User: The target is an acyl dehydratase from Paracoccaceae.

Target sequence: MTIAFDFTVTTDRMEAFRSISGDDNPIHFDTFFARERGFDGPIVYGGLLIAEVSRLLGTALPGHGCVWQSLTMKFRRPLLVGERAQLEAEVKHETPPLGIRLIRLTISAGGRRIAEGEAMTLLPEPRSAREAAE

Starting nanobody, numbered sequentially along the chain: QVQLQESGGGLVQPGGSLRLSCAASGSITSNTLVGWYRQAPGKQREPVAISITVSLPRYAEPVKGRFTISRDNAQNKVYLQMNSLKPEDTAVYYCWLYELGLHRESWGQGTQVTVSS

Advisor: All structures and binding effects here are computed predictions, not measurements.

User: In the binder's CDR2, Ile50 rests against target Thr95, Leu98 and Ile100, while Leu56 grazes Gln69 and Leu122. If the starting baseline acquires Ile50Thr/Leu56Val, which way would binding move?

Advisor: Sharply downward, most likely. No reliable bound arrangement emerges. Polar threonine may suit that greasy patch poorly, though either substitution could be responsible.

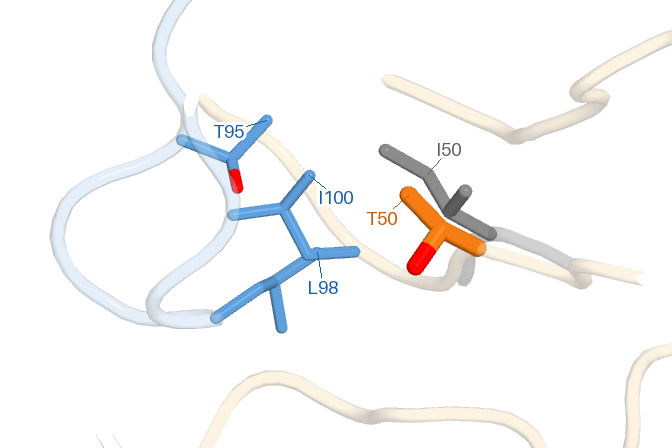
Ile50Thr beside target Thr95, Leu98 and Ile100, with the old side chain gray, the new one orange and target residues blue. Only one of the repeated predictions is pictured each time, with dashes for its possible hydrogen bonds; the discussion ignores those that don't recur across predictions.

User: Binder Tyr59, also in CDR2, only brushes target Leu98. Would Leu56Phe/Tyr59Phe hurt binding?

Advisor: No, likely no real effect, so the baseline stays. Phe56 lies more fully against target Gln69 and Leu122, while Phe59 remains marginal. Both positions seem peripheral.

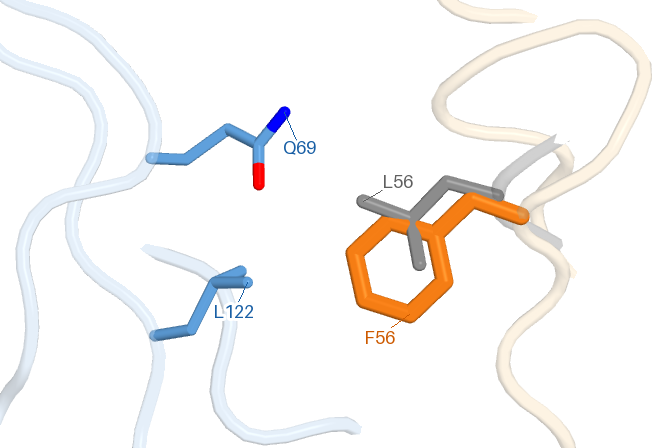
Leu56Phe with target Gln69 and Leu122.

User: Binder Leu33, in CDR1, contacts target Met120. Report the expected outcome of Leu33Tyr.

Advisor: Binding is likely severely impaired, and the model cannot place the binder with confidence. A bulky, hydroxyl-tipped ring may not fit against that methionine.

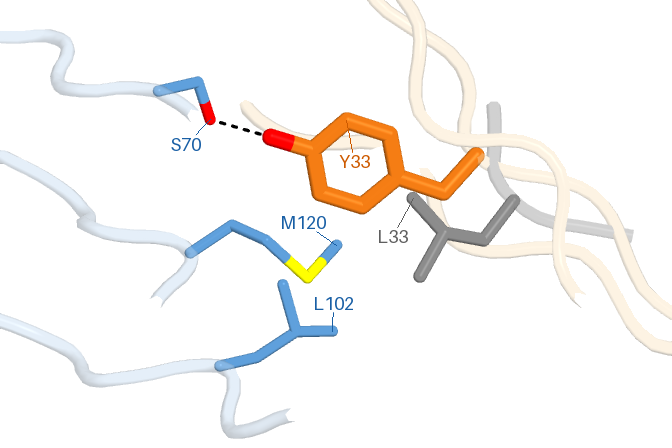
Leu33Tyr with target Ser70, Leu102 and Met120.

User: Binder His103, in CDR3, lies against target Lys92, Arg104 and Glu118, hydrogen-bonding to the last. True or false: Tyr59Asp/His103Phe changes binding very little.

Advisor: True, as predicted, so neither is kept. Phe103 retains those neighbours without the hydrogen bond, and Asp59 still skims target Leu98. Binder Lys64 gains a salt bridge to Glu125 and binder Tyr98 a hydrogen bond to Glu118, but CDR3 loses contacts with target His93 and Leu102. Gains and losses may cancel.

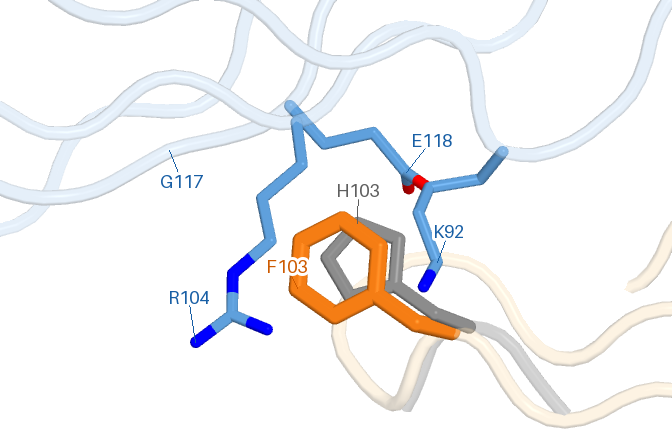
His103Phe with target Lys92, Arg104, Gly117 and Glu118.

User: Evaluate Ile50Leu, at the binder position touching target Thr95, Leu98 and Ile100.

Advisor: It probably underperforms the baseline by a wide margin, with no dependable docking. Leucine is as large and hydrophobic as isoleucine but branches differently, so exact shape appears to matter.

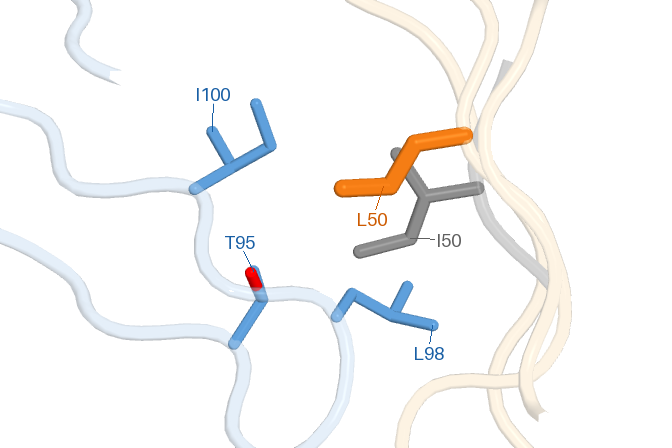
Ile50Leu with target Thr95, Leu98 and Ile100.

User: Binder Tyr98, in CDR3, leans on target His93 and Leu102. What's the verdict on Tyr98Asp?

Advisor: Strongly unfavourable, with much weaker predicted binding and no settled complex. Aspartate presumably gives up nonpolar contact and brings a negative charge near target Glu118.

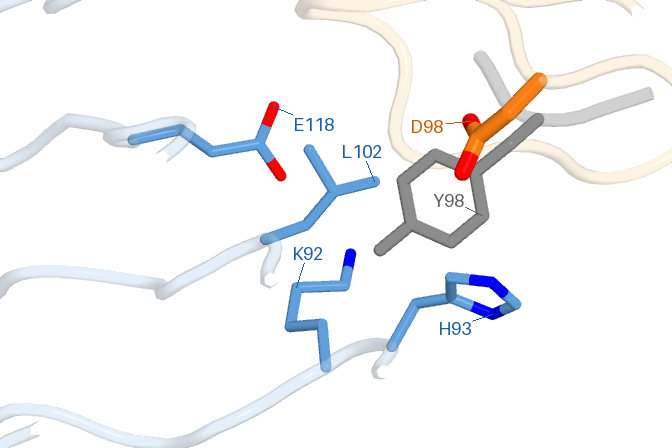
Tyr98Asp with target Lys92, His93, Leu102 and Glu118.

User: Suppose the baseline acquires Leu33Ile, next to target Met120. Which direction would binding move?

Advisor: Downward, most likely. Ile33 touches target Leu102 as well as Met120, and binder Tyr98 bonds to Glu118. However, Tyr98 leaves target His93 and binder Leu100 leaves Leu102. Branching nearer the backbone may disturb the neighbouring CDR3.

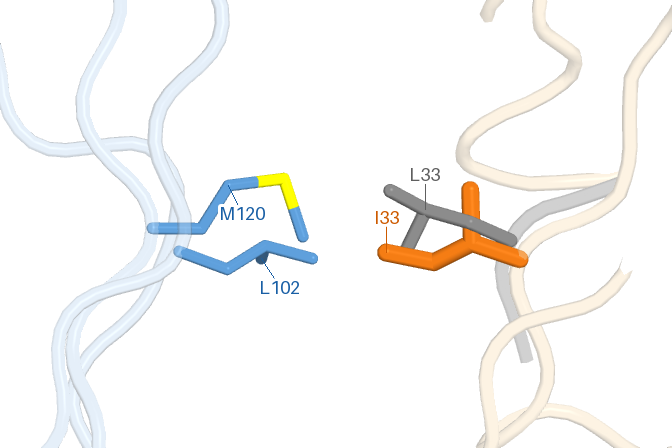
Leu33Ile with target Leu102 and Met120.

User: Would His103Phe alone, replacing the histidine that bonds to target Glu118, hurt binding?

Advisor: No, it should help, and it becomes the baseline. The ring sits against target Lys92, Arg104 and Glu118, plausibly covering their nonpolar stems. The Lys64 and Tyr98 links to target Glu125 and Glu118 reappear, while binder Pro47 and Leu100 lose contact with target Thr95 and Leu102, respectively. The earlier flat result suggests Asp59 offsets this gain.

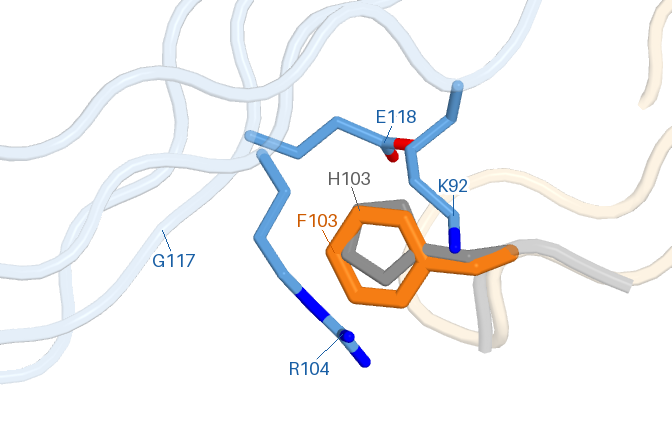
His103Phe with target Lys92, Arg104, Gly117 and Glu118.

User: Binder Arg58, in CDR2, hydrogen-bonds to the backbone of target Leu98 and Leu123, forms a salt bridge with Glu125, and touches Leu98, Ile100 and Leu122. Leu33 still meets target Met120. Report the expected outcome of Leu33Phe/Arg58Ile.

Advisor: Binding is likely greatly impaired, with no trustworthy placement. Isoleucine cannot make arginine's polar links, and a ring at 33 may crowd the interface. Their shares cannot be separated.

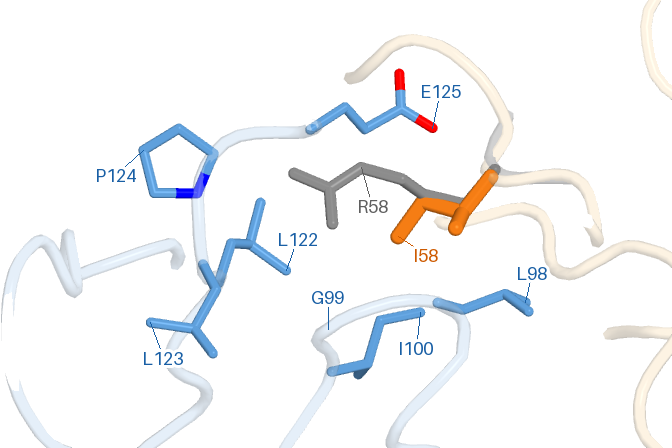
Arg58Ile, laid onto the earlier design's pose, with target Leu98, Gly99, Ile100 and Leu122 through Glu125.

User: Binder Tyr59 now grazes target Leu98 and Glu125. True or false: Tyr59Arg changes binding very little.

Advisor: True, according to the prediction, and the baseline stands. Arginine only skims the same residues, apparently too loosely for its charge to help.

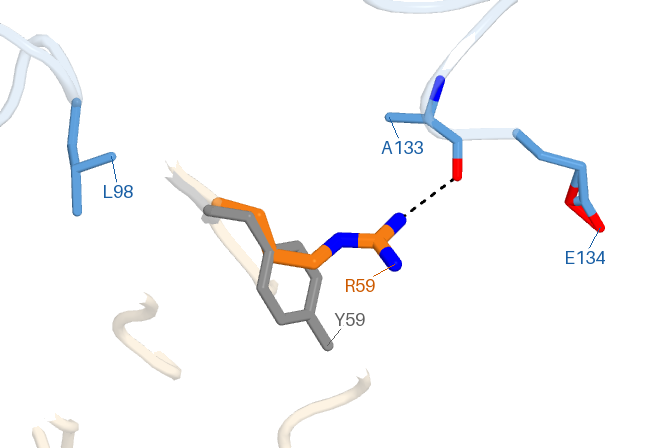
Tyr59Arg with target Leu98, Ala133 and Glu134.

User: Binder Leu33 and CDR3's Leu100 both contact target Met120. Evaluate Leu33Arg/Leu100Ile.

Advisor: It probably falls far short of the baseline. Arg33 keeps Met120 and hydrogen-bonds to target Gln69, but binder Ile100 only brushes Thr72, Leu102 and Glu118, and Phe103 loses target Lys92. New framework contacts with target Thr95 do not compensate. A long, charged residue in this nonpolar area is a plausible cause, though not isolated.

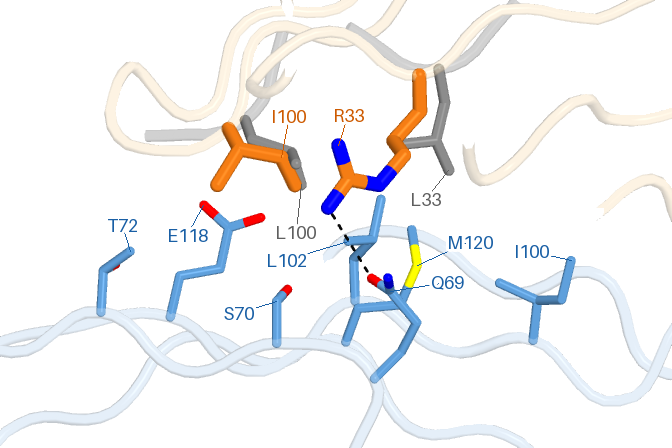
Leu33Arg/Leu100Ile with target residues including Gln69, Leu102, Glu118 and Met120.

User: Binder Tyr98 now touches target Leu102 and hydrogen-bonds to Glu118. What's the verdict on Tyr98Leu?

Advisor: Favourable: predicted binding improves, and it joins the baseline. The new leucine nestles against target His93 and Leu102. Binder Leu100 and Phe103 also reach Leu102, and Pro47 regains target Thr95. Tighter hydrophobic packing seems to outweigh losing both the Glu118 bond and binder Tyr37's bond to His93.

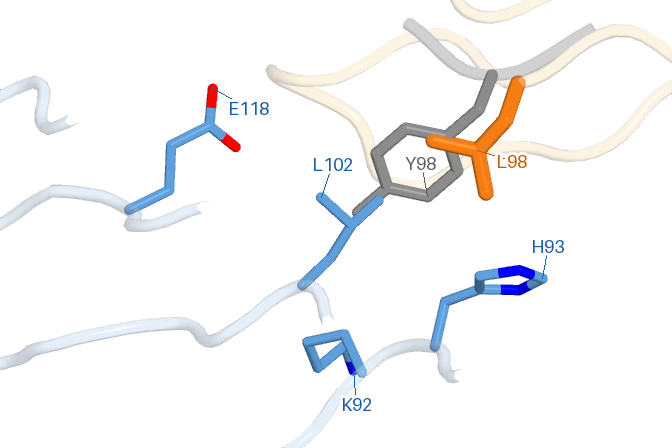
Tyr98Leu with target Lys92, His93, Leu102 and Glu118.

User: Binder Ile50 still sits on target Thr95, Leu98 and Ile100, with Tyr59 at the fringe. Under Ile50Tyr/Tyr59Trp, which direction would binding move?

Advisor: Steeply downward, most likely, and the bound arrangement becomes uncertain. I suspect tyrosine overfills the site at 50, given its sensitivity even to leucine, but tryptophan may contribute.

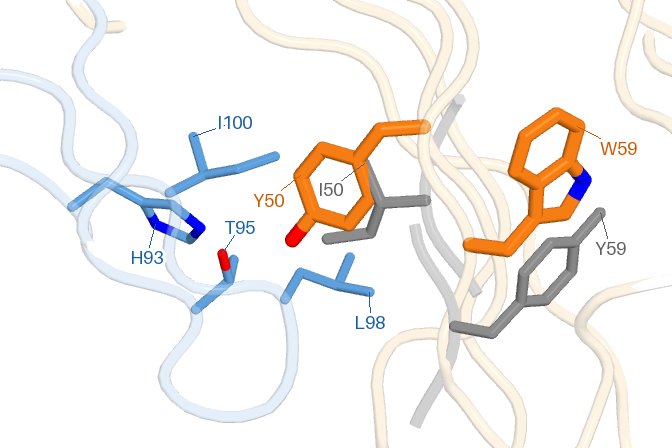
Ile50Tyr/Tyr59Trp with target His93, Thr95, Leu98 and Ile100.

User: Would Tyr59Leu, removing the ring that brushes target Leu98 and Glu125, hurt binding?

Advisor: No, likely no real effect, and it is not adopted. Leucine keeps only a glancing contact with target Leu98, so the ring seems dispensable.

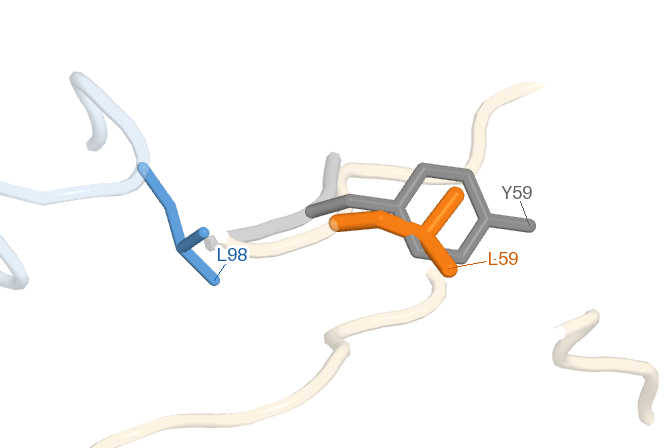
Tyr59Leu with target Leu98.

User: Binder Pro57, in CDR2, has no lasting target contact, while Leu100 touches target Leu102 and Met120. Report the expected outcome of Pro57Leu/Leu100Ile.

Advisor: Binding is likely improved, and both carry forward. Binder Ile100 keeps those contacts and adds Glu118, while Leu57 makes no steady contact. Binder Tyr37 gains a hydrogen bond to target Thr95, and Ile52 loses Met120. Either a better fit at 100 or a freer CDR2 backbone could explain it. The result also points to Arg33 as the earlier problem.

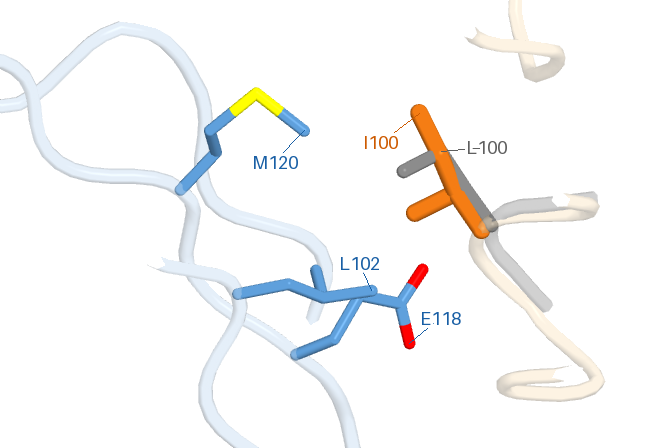
Leu100Ile with target Leu102, Glu118 and Met120.

User: Binder Ile52, in CDR2, contacts target Gln69, Ile100 and Leu122, and Ile50 keeps its usual patch. True or false: Ile50Val/Ile52His changes binding very little.

Advisor: False; predicted binding deteriorates, so the baseline stays. Val50 holds target Leu98 and Ile100 but loses Thr95, as do binder Tyr37 and Pro47. His52 trades isoleucine's partners for Met120. Together they probably cover the hydrophobic surface less well.

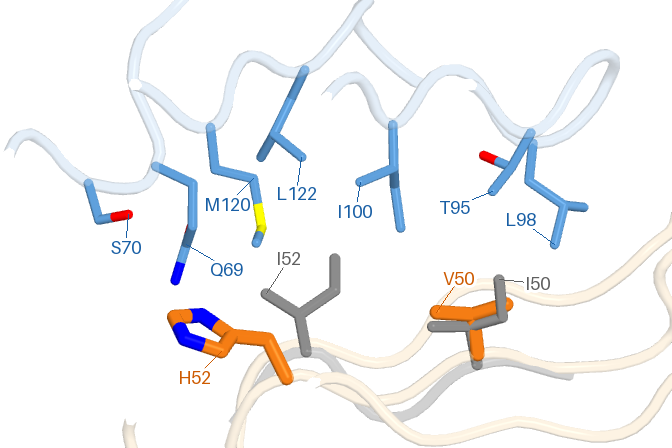
Ile50Val/Ile52His with target residues including Thr95, Leu98, Ile100, Met120 and Leu122.

User: Binder Leu56 now rests on target Gln69, and Arg58 retains its backbone bonds and Glu125 salt bridge. Evaluate Leu56Asn/Arg58Val.

Advisor: It probably underperforms the baseline. Asn56 hydrogen-bonds to Gln69, but Val58 keeps only nonpolar contact with target Leu98 and Ile100. The binder gains contacts at target His93 and loses those at Thr95. Losing arginine's polar network is the likelier cause, though it is not isolated.

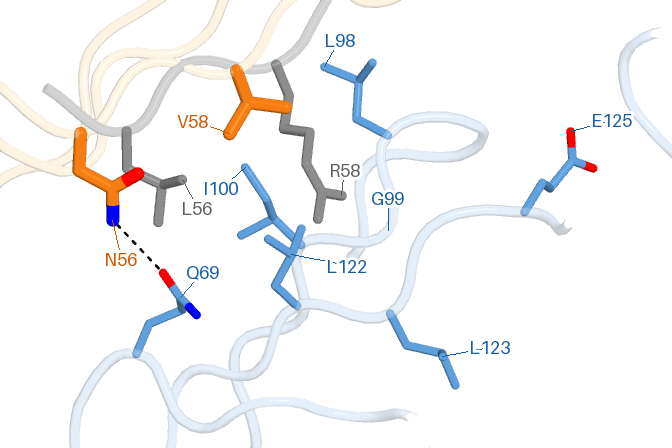
Leu56Asn/Arg58Val with target residues including Gln69, Leu98, Ile100, Leu123 and Glu125.

User: Binder Ser55, in CDR2, makes no steady target contact, and binder Leu98 lies against target His93 and Leu102. What's the verdict on Ser55Gly/Leu98Tyr?

Advisor: Very unfavourable, with much weaker predicted binding. Tyr98 bonds to target Glu118 again but loses His93, and binder Ile100 leaves Leu102. Binder Gly101 also bonds to Glu118, while Tyr37 switches from target Thr95 to His93. This fits the earlier preference for leucine, although Gly55, still without steady contact, may add harmful flexibility.

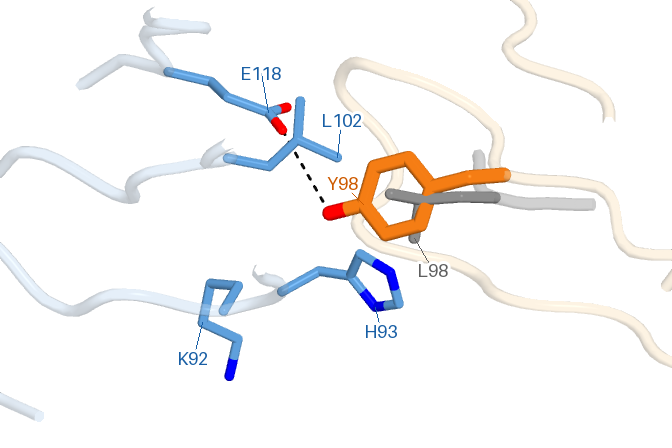
Leu98Tyr with target Lys92, His93, Leu102 and Glu118.

User: Which candidate is best overall, and what does this target want?

Advisor: The best carries Pro57Leu/Tyr98Leu/Leu100Ile/His103Phe. It is predicted to bind far better than the start, with a confidently modelled interface.

Final sequence: QVQLQESGGGLVQPGGSLRLSCAASGSITSNTLVGWYRQAPGKQREPVAISITVSLLRYAEPVKGRFTISRDNAQNKVYLQMNSLKPEDTAVYYCWLLEIGLFRESWGQGTQVTVSS

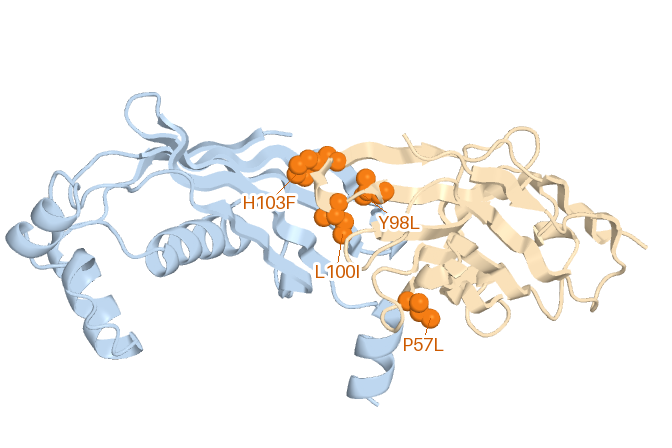
The final complex, with the target pale blue, the binder pale orange and side chains that differ from the start as orange spheres.

The predictions favor closely fitted hydrophobic side chains. Binder Ile50 suits target Thr95, Leu98 and Ile100, with Ile52 continuing the contact toward Leu122, and binder Leu33 suits Met120. Every candidate altering 33 or 50 fares worse, even with an isomer.

In CDR3, they favor leucine at 98 and phenylalanine at 103, which gather around target Leu102 with binder Ile100, even at the cost of hydrogen bonds to Glu118. The benefit of binder Ile100 is not separated from that of Leu57.

Arg58 appears to be the polar anchor, holding the target's backbone and Glu125, supported by binder Lys64. Position 59 accepts phenylalanine, arginine or leucine without predicted gain. The things to avoid are rings or charge at 33, a different shape at 50, aspartate at 98 and probably 59, and a short nonpolar residue in place of Arg58.